# Fitting an antibody to a helix and a strand edge

A protein surface that mixes charged and nonpolar groups poses a problem for any binder. Covering nonpolar groups is favorable, but covering a charge or an exposed backbone edge costs hydration that new interactions must repay. The site studied here, on peptidyl-tRNA hydrolase from Microsporidia, combined helices bearing glutamates and lysines with a largely hydrophobic strand.

Target sequence: MAFVQYILLRDDLNFSRGALVAQACHSSVCSIEKYRGHPDTIEYLRDLKSMAKIVLKIGEKDVKETESYLVAKGIDHTVWIESPENIPTCISLRPYSRDQIPEVVEYFRRFRLFA

Starting antibody Fv: VH: QVQLVQSGAEVKKPGSSVKVSCKASGGSIRFDIVSWVRQAPGQGLEWMGWILPVISDTNYAQKFQGRVIITADESSNTAYMELNSLKSEDTAVYYCAKNQNFEYSGGHYDPANYLYIWGQGTMVTVSS VL: DIVLTQTPLSLPVSLGDQASISCRSSQSLLYSYEKENFHWYLQKPGQSPKLLIYKASNRASGVPDRFSGSGSGTDFTLKISRVEAEDLGVYFCSQRGLMSRYTFGAGTKLELK

Folding the sequences together gives this model.
Amino acid sequence: MAFVQYILLRDDLNFSRGALVAQACHSSVCSIEKYRGHPDTIEYLRDLKSMAKIVLKIGEKDVKETESYLVAKGIDHTVWIESPENIPTCISLRPYSRDQIPEVVEYFRRFRLFA
Amino acid sequence: QVQLVQSGAEVKKPGSSVKVSCKASGGSIRFDIVSWVRQAPGQGLEWMGWILPVISDTNYAQKFQGRVIITADESSNTAYMELNSLKSEDTAVYYCAKNQNFEYSGGHYDPANYLYIWGQGTMVTVSS
Amino acid sequence: DIVLTQTPLSLPVSLGDQASISCRSSQSLLYSYEKENFHWYLQKPGQSPKLLIYKASNRASGVPDRFSGSGSGTDFTLKISRVEAEDLGVYFCSQRGLMSRYTFGAGTKLELK
């Protein structure tokens, strides 16, 4: 089973590279911990060499729409809010197989890879 | 304060259609999930479907698939539910309800999915 | 779709009694966030339903502390420690089922003996 964790990371913040990487780490760990009892998360973590992630760019204007979409589709996720700025920096799903969420995979094609 | 105000009662003949409106005040519905729920006289609650207006995404209960159309008009801040091919068993009070999108939880948002604000209901009577 | 089975369907009480309403889900919520999608609503006579308890155990704004919700897995319970006249009406459990679809229990009518 090929599980992946989707991560949508803000690309429009005036953060250093290290600070942005930390946001993705915070968000990823938060999502994994929140959903640690889910069978898909358990299976994803069973092989630590194969913890695939897809990191996508997201801008401020798309955060609220994307969060609302994920809620509407019942997709398990977290949105990291960075202190002290009190802004959303990153959205992370729990691990999913892409076959479970084909609509969401298609929706995410609106975002480019974080390169 | 967000409020949902629905259109007035309607009397319809079998085979016709009804379109119930749900106007929001106190905030835009653009990013809100709006559900429709009905209640036949003396009966329980029956979820019909929802819309997410920002992308016009909908989900319908299987029982109503093919007969229900849920839409929204952001400029008037109004959601609509249209039920086609009416039968006498469609006689019910129809409610709109607004979902809570998320809850803040000390440094992050968690998704929410409960029906927080309800309209006053619209009685639709289907009789010959 | 997930089926929610409420018991009892009618609960006659005297004012001041304790009351307990059960709701059973056809699918377990034990190992995931699915109980976060389990809620209770109260519909008083002649009114729209109103949120009472969300996420199994959290009271909605303005709901007195005599109401409490509990449960896990397939079994959920709503308790009223001392029934008052304003508590009379129909109680519905609900859950957002598979494919982001809501379902409701059939309702429990809390009424005076």
């Amino acid at each position: 089973m090929a599980f992946v964790q989707y991560i949508l990371l803000r690309d429009d913040l005036n953060f250093s590279r290290g600070a942005l990487v930390a946001q993705a780490c915070h968000s990823s760990v938060c999502s994994i911990e929140k959903y640690r009892g889910h069978p898909d998360t358990i299976e994803y973590l069973r092989d630590l060499k194969s913890m695939a992630k897809i990191v996508l760019k997201i801008g401020e204007k798309d955060v609220k729409e994307t969060e609302s979409y994920l809620v509407a589709k019942g997709i398990d996720h977290t949105v990291w809010i960075e202190s002290p700025e009190n802004i959303p920096t990153c959205i992370s799903l729990r691990p999913y197989s892409r076959d479970q969420i084909p609509e969401v995979v298609e929706y995410f094609r609106r975002f480019r890879l974080f390169a | 304060q967000v409020q949902l105000v629905q259109s007035g009662a309607e009397v319809k003949k079998p085979g016709s259609s009804v379109k119930v409106s749900c106007k929001a005040s106190g905030g835009s519905i653009r990013f809100d999930i709006v559900s429709w729920v009905r209640q036949a006289p003396g009966q329980g609650l029956e979820w019909m479907g929802w819309i997410l207006p920002v992308i016009s995404d909908t989900n319908y209960a299987q029982k109503f698939q093919g007969r229900v159309i849920i839409t929204a008009d952001e400029s008037s801040n109004t959601a609509y539910m249209e039920l086609n091919s009416l039968k006498s068993e469609d006689t019910a009070v129809y409610y709109c309800a607004k979902n809570q999108n998320f809850e803040y939880s000390g440094g992050h948002y968690d998704p929410a999915n409960y029906l927080y604000i309800w309209g006053q209901g619209t009685m639709v009577t289907v009789s010959s | 779709d997930i089926v929610l089975t409420q018991t009892p369907l009618s609960l006659p009480v005297s004012l001041g009694d304790q009351a307990s309403i059960s709701c059973r889900s056809s699918q377990s919520l034990l190992y995931s966030y699915e109980k976060e999608n389990f809620h209770w609503y109260l519909q008083k006579p002649g009114q729209s339903p109103k949120l009472l308890i969300y996420k199994a155990s959290n009271r909605a704004s303005g709901v007195p502390d005599r109401f409490s919700g509990s449960g896990s897995g397939t079994d959920f319970t709503l308790k009223i420690s001392r029934v008052e006249a304003e508590d009379l009406g129909v109680y519905f459990c609900s859950q957002r089922g598979l494919m982001s679809r809501y379902t409701f229990g059939a309702g429990t009518k809390l009424e005076l003996k």

HC and LC mark residues of the antibody's heavy and light chains, and numbering runs sequentially along each chain. All structures were modeled, so every effect on binding is a prediction, not a measurement.

At the start, HC CDR-H1 and CDR-H2 lay against the helix around target K64 to K73. CDR-H3 made backbone hydrogen bonds with target V79 and I81, while LC R96 and LC S100 bonded to backbone at the helix's end.

## 1. HC H108Y and HC D110T

In CDR-H3, HC H108 packed against target C30, and HC D110 formed a salt bridge with target K34. With both replaced, the variant was expected to be a stronger binder and became the best design so far.

HC Y108 kept C30 and also reached target T78 and W80, while HC T110 packed against K34 without the salt bridge. The larger ring may have covered more of the strand, and an exposed ion pair may have been cheap to lose. Neither edit could be credited alone.

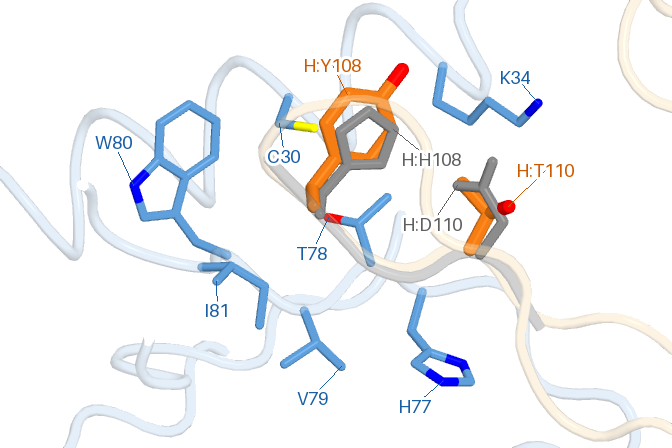
HC H108Y and HC D110T near target C30, K34, T78 and W80, with old side chains gray, new ones orange and target residues blue. These views use one predicted model apiece and draw its polar contacts as dashes; the discussion ignores those that don't recur across predictions.

## 2. HC V54N and LC S32G

HC V54, in CDR-H2, rested on target E65, and LC S32, in CDR-L1, hydrogen-bonded to the backbone of target G37. The pair of edits proved far inferior by the score and was discarded.

HC N54 only grazed E65, LC G32 held no lasting contact, and HC I55 also lost its packing on E65. Poorer cover of the glutamate's carbon chain, the missing serine hydroxyl, or both could have been responsible.

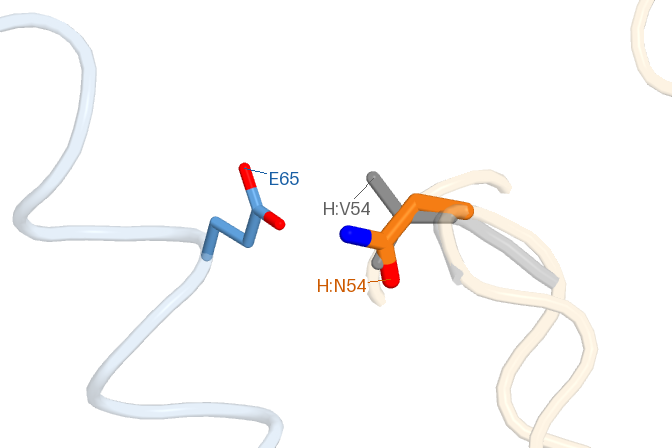
HC V54N beside target E65.

## 3. LC Y33F

In the best design so far, LC Y33 of CDR-L1 packed against target H38 and D76. Removing its hydroxyl left predicted binding about the same, and tyrosine stayed.

LC F33 retained D76 but not H38, suggesting that neither the hydroxyl nor the H38 contact contributed much in this design.

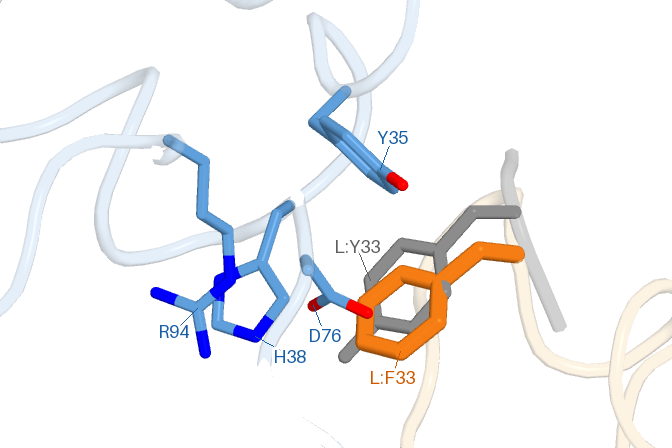
LC Y33F among target Y35, H38, D76 and R94.

## 4. HC I33W and HC N99F

HC I33, in CDR-H1, sat on target V71 and A72, while HC N99, in CDR-H3, just brushed V71. A much weaker binder was expected from these edits, and neither was kept.

The complex could not be modeled with confidence, so no new contacts could be assigned. Two bulky rings may have crowded a spot where the helix already lay close, though either alone might have sufficed.

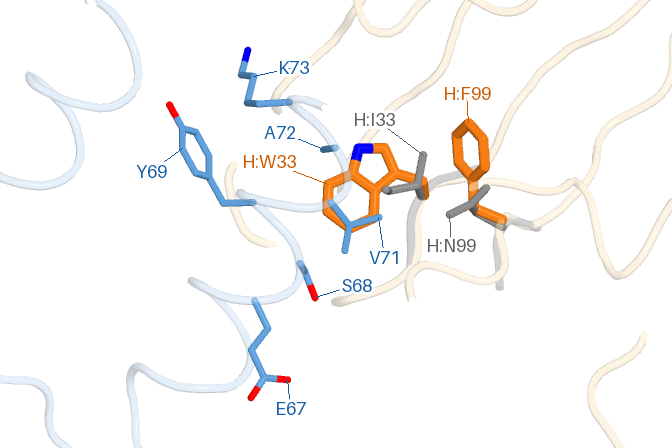
HC I33W and HC N99F, laid onto the earlier design's pose, near target S68, V71 and A72.

## 5. HC I55V

HC I55, in CDR-H2, touched target E65 and Y69. Shortening it by one carbon made no appreciable difference by the score, so isoleucine remained.

HC V55 still packed on E65 but no longer reached Y69. That extra reach was apparently dispensable.

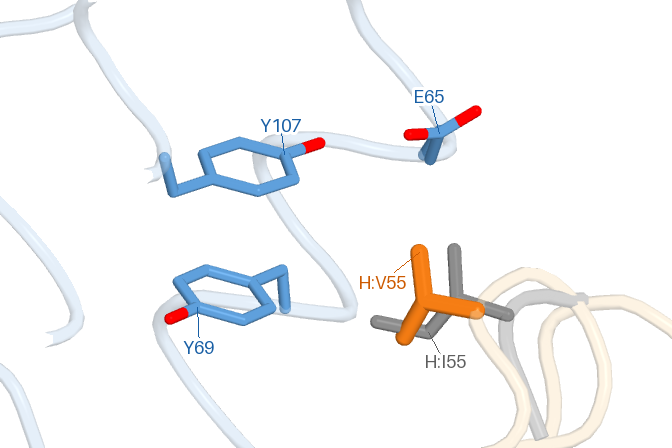
HC I55V with target E65, Y69 and Y107.

## 6. HC D57N

HC D57, in CDR-H2, formed a salt bridge with target K73 but also lay near the like charge of target E103. The neutral amide version was expected to be a weaker binder and was set aside.

HC N57 hydrogen-bonded to K73, and HC F102 gained packing on target S68. The attraction to K73 had probably been worth more than the repulsion from E103 had cost.

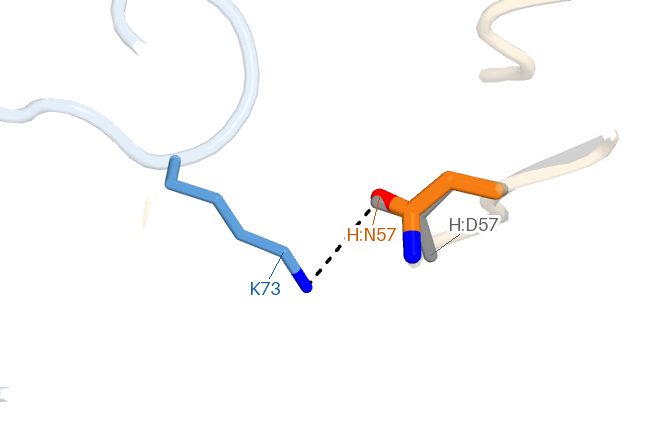
HC D57N beside target K73.

## 7. HC T110K

HC T110, introduced in round 1, packed against target K34. By the score, lysine here was far inferior, and threonine was retained.

HC K110 placed a positive charge close to that of K34, making repulsion the likely cause. Both aspartate and threonine had been accommodated here, so the position seemed able to do without an opposite charge but not to accept a like one.

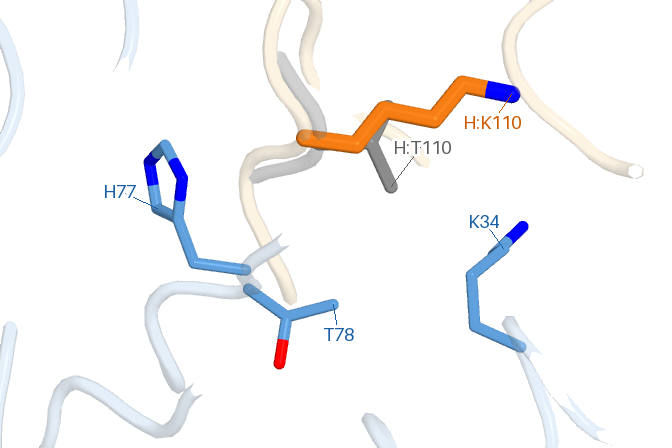
HC T110K near target K34, H77 and T78.

## 8. HC F31M and LC Y33H

HC F31, in CDR-H1, packed on target K64 and E65 and bonded through its backbone to target S68. LC Y33 lay against target H38 and D76. The doubly edited variant was expected to be a far weaker binder and was dropped.

HC M31 and LC H33 preserved all those contacts, and the histidine added a hydrogen bond to D76. Elsewhere, HC I55 lost its packing on target E65. These small shifts did not explain so large a decline, and the two edits' effects could not be separated.

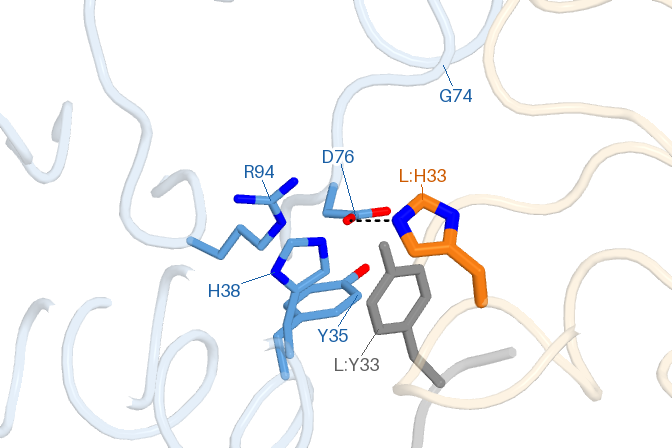
LC Y33H among target Y35, H38, D76 and R94.

## 9. HC Y108L

HC Y108 lay across target C30, T78 and W80. Leucine in its place was inferior by the score, leaving the best design so far unchanged.

HC L108 held C30 and W80 but lost T78. A broad ring probably covered this patch better than a branched aliphatic chain. This supported a role for tyrosine in round 1, without showing what HC D110T had contributed.

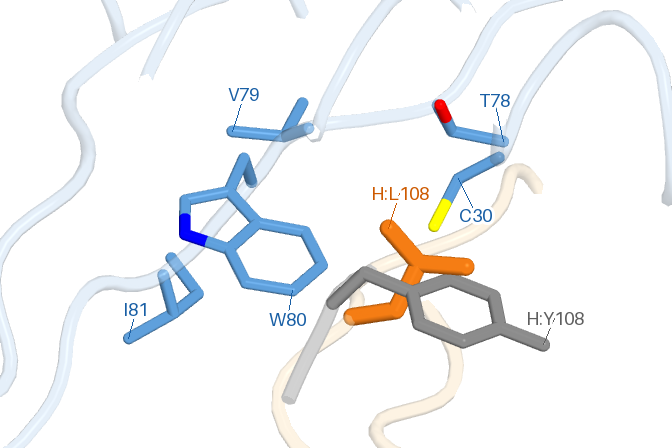
HC Y108L against target C30, T78 and W80.

## 10. HC V54P

This round changed HC V54 alone, where it packed on target E65. The result was expected to be a much weaker binder, and valine stayed.

No reliable pose emerged. Proline restricts backbone geometry and lacks an amide hydrogen, so it may have distorted CDR-H2. Both variants lacking this valine fared badly, although round 2 had included another edit.

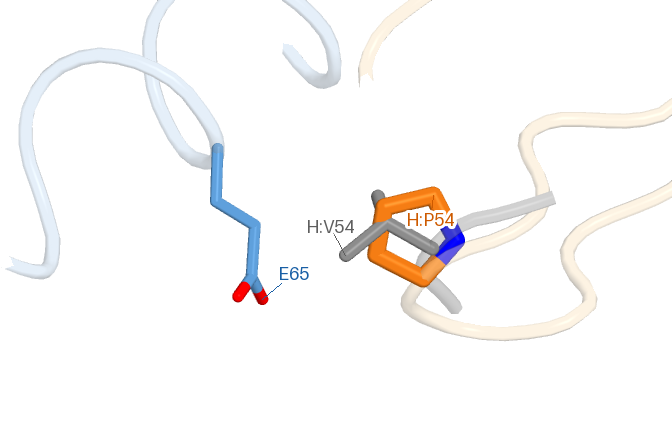
HC V54P beside target E65.

## 11. HC L52G

HC L52, in CDR-H2, packed against target S68. The glycine variant came out far inferior by the score and was not carried forward.

Its position on the target was too uncertain for contacts to be read. Deleting the side chain plausibly left a gap against the helix and made the loop more flexible.

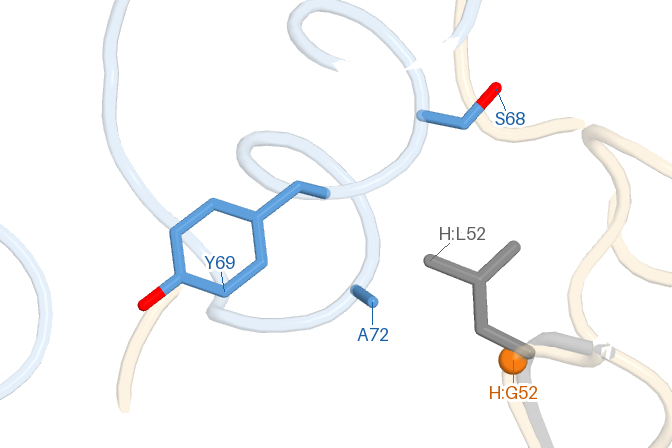
HC L52G, laid onto the earlier design's pose, near target S68, Y69 and A72.

## 12. HC Y109K

HC Y109, in CDR-H3, made a backbone-to-backbone hydrogen bond with target V79 and packed on V79 and I81. With lysine here, the antibody was expected to be a far stronger binder, and it became the best design so far.

HC K109 preserved those contacts and added a salt bridge with target E67. Meanwhile, HC F102 gained packing on target H77 and V79, and LC R96 on target A72. Lysine likely suited both needs of this spot: its carbon chain covered the strand while its charged tip reached the helix. The same residue had faced a like charge in round 7, only one position away.

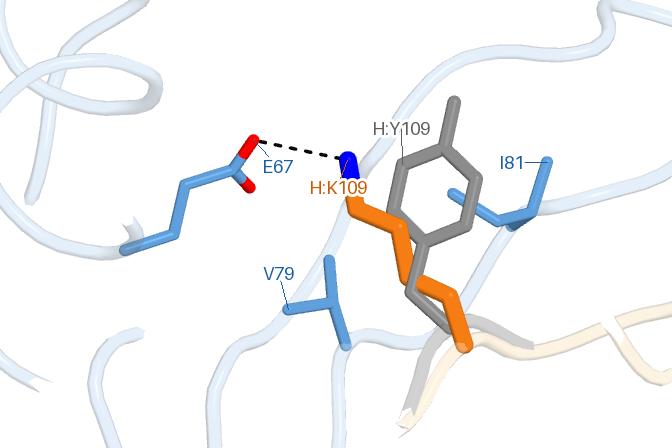
HC Y109K with target E67, V79 and I81.

## 13. HC F102K

HC F102, in CDR-H3, now packed on target E67, V71, H77 and V79. Substituting lysine gave a design expected to be a weaker binder, so the edit was dropped.

HC K102 packed on E67 and formed a salt bridge with it, but gave up V71, H77 and V79. LC Y33 gained contacts with target Y35, while LC S100 lost packing on target K73. With HC K109 already available to pair with E67, another positive charge probably could not repay the loss of the ring.

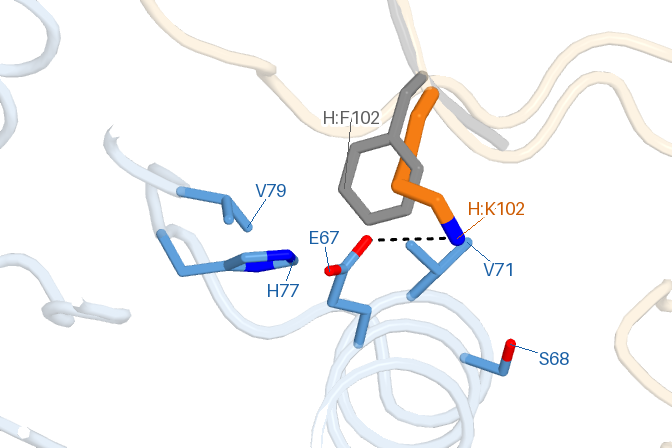
HC F102K among target E67, V71, H77 and V79.

## 14. HC F102Y

The ring of HC F102, lying against target E67, V71, H77 and V79, was given a hydroxyl. This variant was superior by the score and became the best design so far.

HC Y102 kept that packing and added hydrogen bonds to H77 and the backbone of E67. LC Y33 gained a bond to the backbone of target G37, HC F31 lost its backbone bond to target S68, and HC D57 was no longer close to target E103. Unlike lysine, tyrosine added polar interactions without surrendering the ring's coverage, which likely explained the gain.

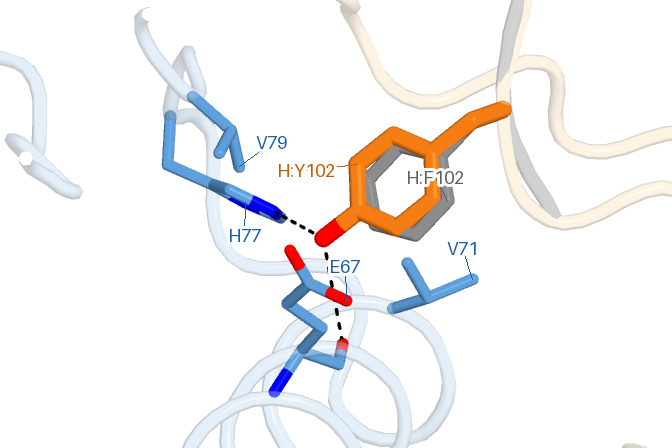
HC F102Y among target E67, V71, H77 and V79.

## What this target wants from a binder

The best design overall carried HC F102Y, H108Y, Y109K and D110T, all in CDR-H3. Its interface was modeled with confidence, and it was expected to be a far stronger binder than the start.

Final sequence: VH: QVQLVQSGAEVKKPGSSVKVSCKASGGSIRFDIVSWVRQAPGQGLEWMGWILPVISDTNYAQKFQGRVIITADESSNTAYMELNSLKSEDTAVYYCAKNQNYEYSGGYKTPANYLYIWGQGTMVTVSS VL: DIVLTQTPLSLPVSLGDQASISCRSSQSLLYSYEKENFHWYLQKPGQSPKLLIYKASNRASGVPDRFSGSGSGTDFTLKISRVEAEDLGVYFCSQRGLMSRYTFGAGTKLELK

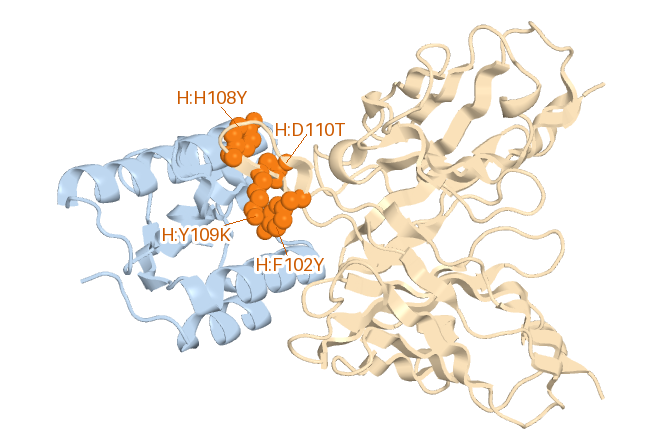
The whole final complex, with the target pale blue, the binder pale orange and side chains that differ from the start as orange spheres.

The predictions favored a CDR-H3 that bonded to the strand's backbone at target V79 and I81 and covered the surface on either side. That meant tyrosine at HC 102 between helix and strand, a broad ring at HC 108 over target C30 and W80, and lysine at HC 109 reaching target E67. Neutral threonine served at HC 110 beside target K34.

Along the helix, they favored keeping nonpolar HC L52 and HC V54, and acidic HC D57 opposite target K73. Small, conservative edits at HC 55 and LC 33 made little difference.

They disfavored a positive charge beside target K34, glycine at HC 52, proline at HC 54, and large rings at HC 33 and HC 99 together. A new salt bridge helped when the existing packing survived, but not when it came at that packing's expense.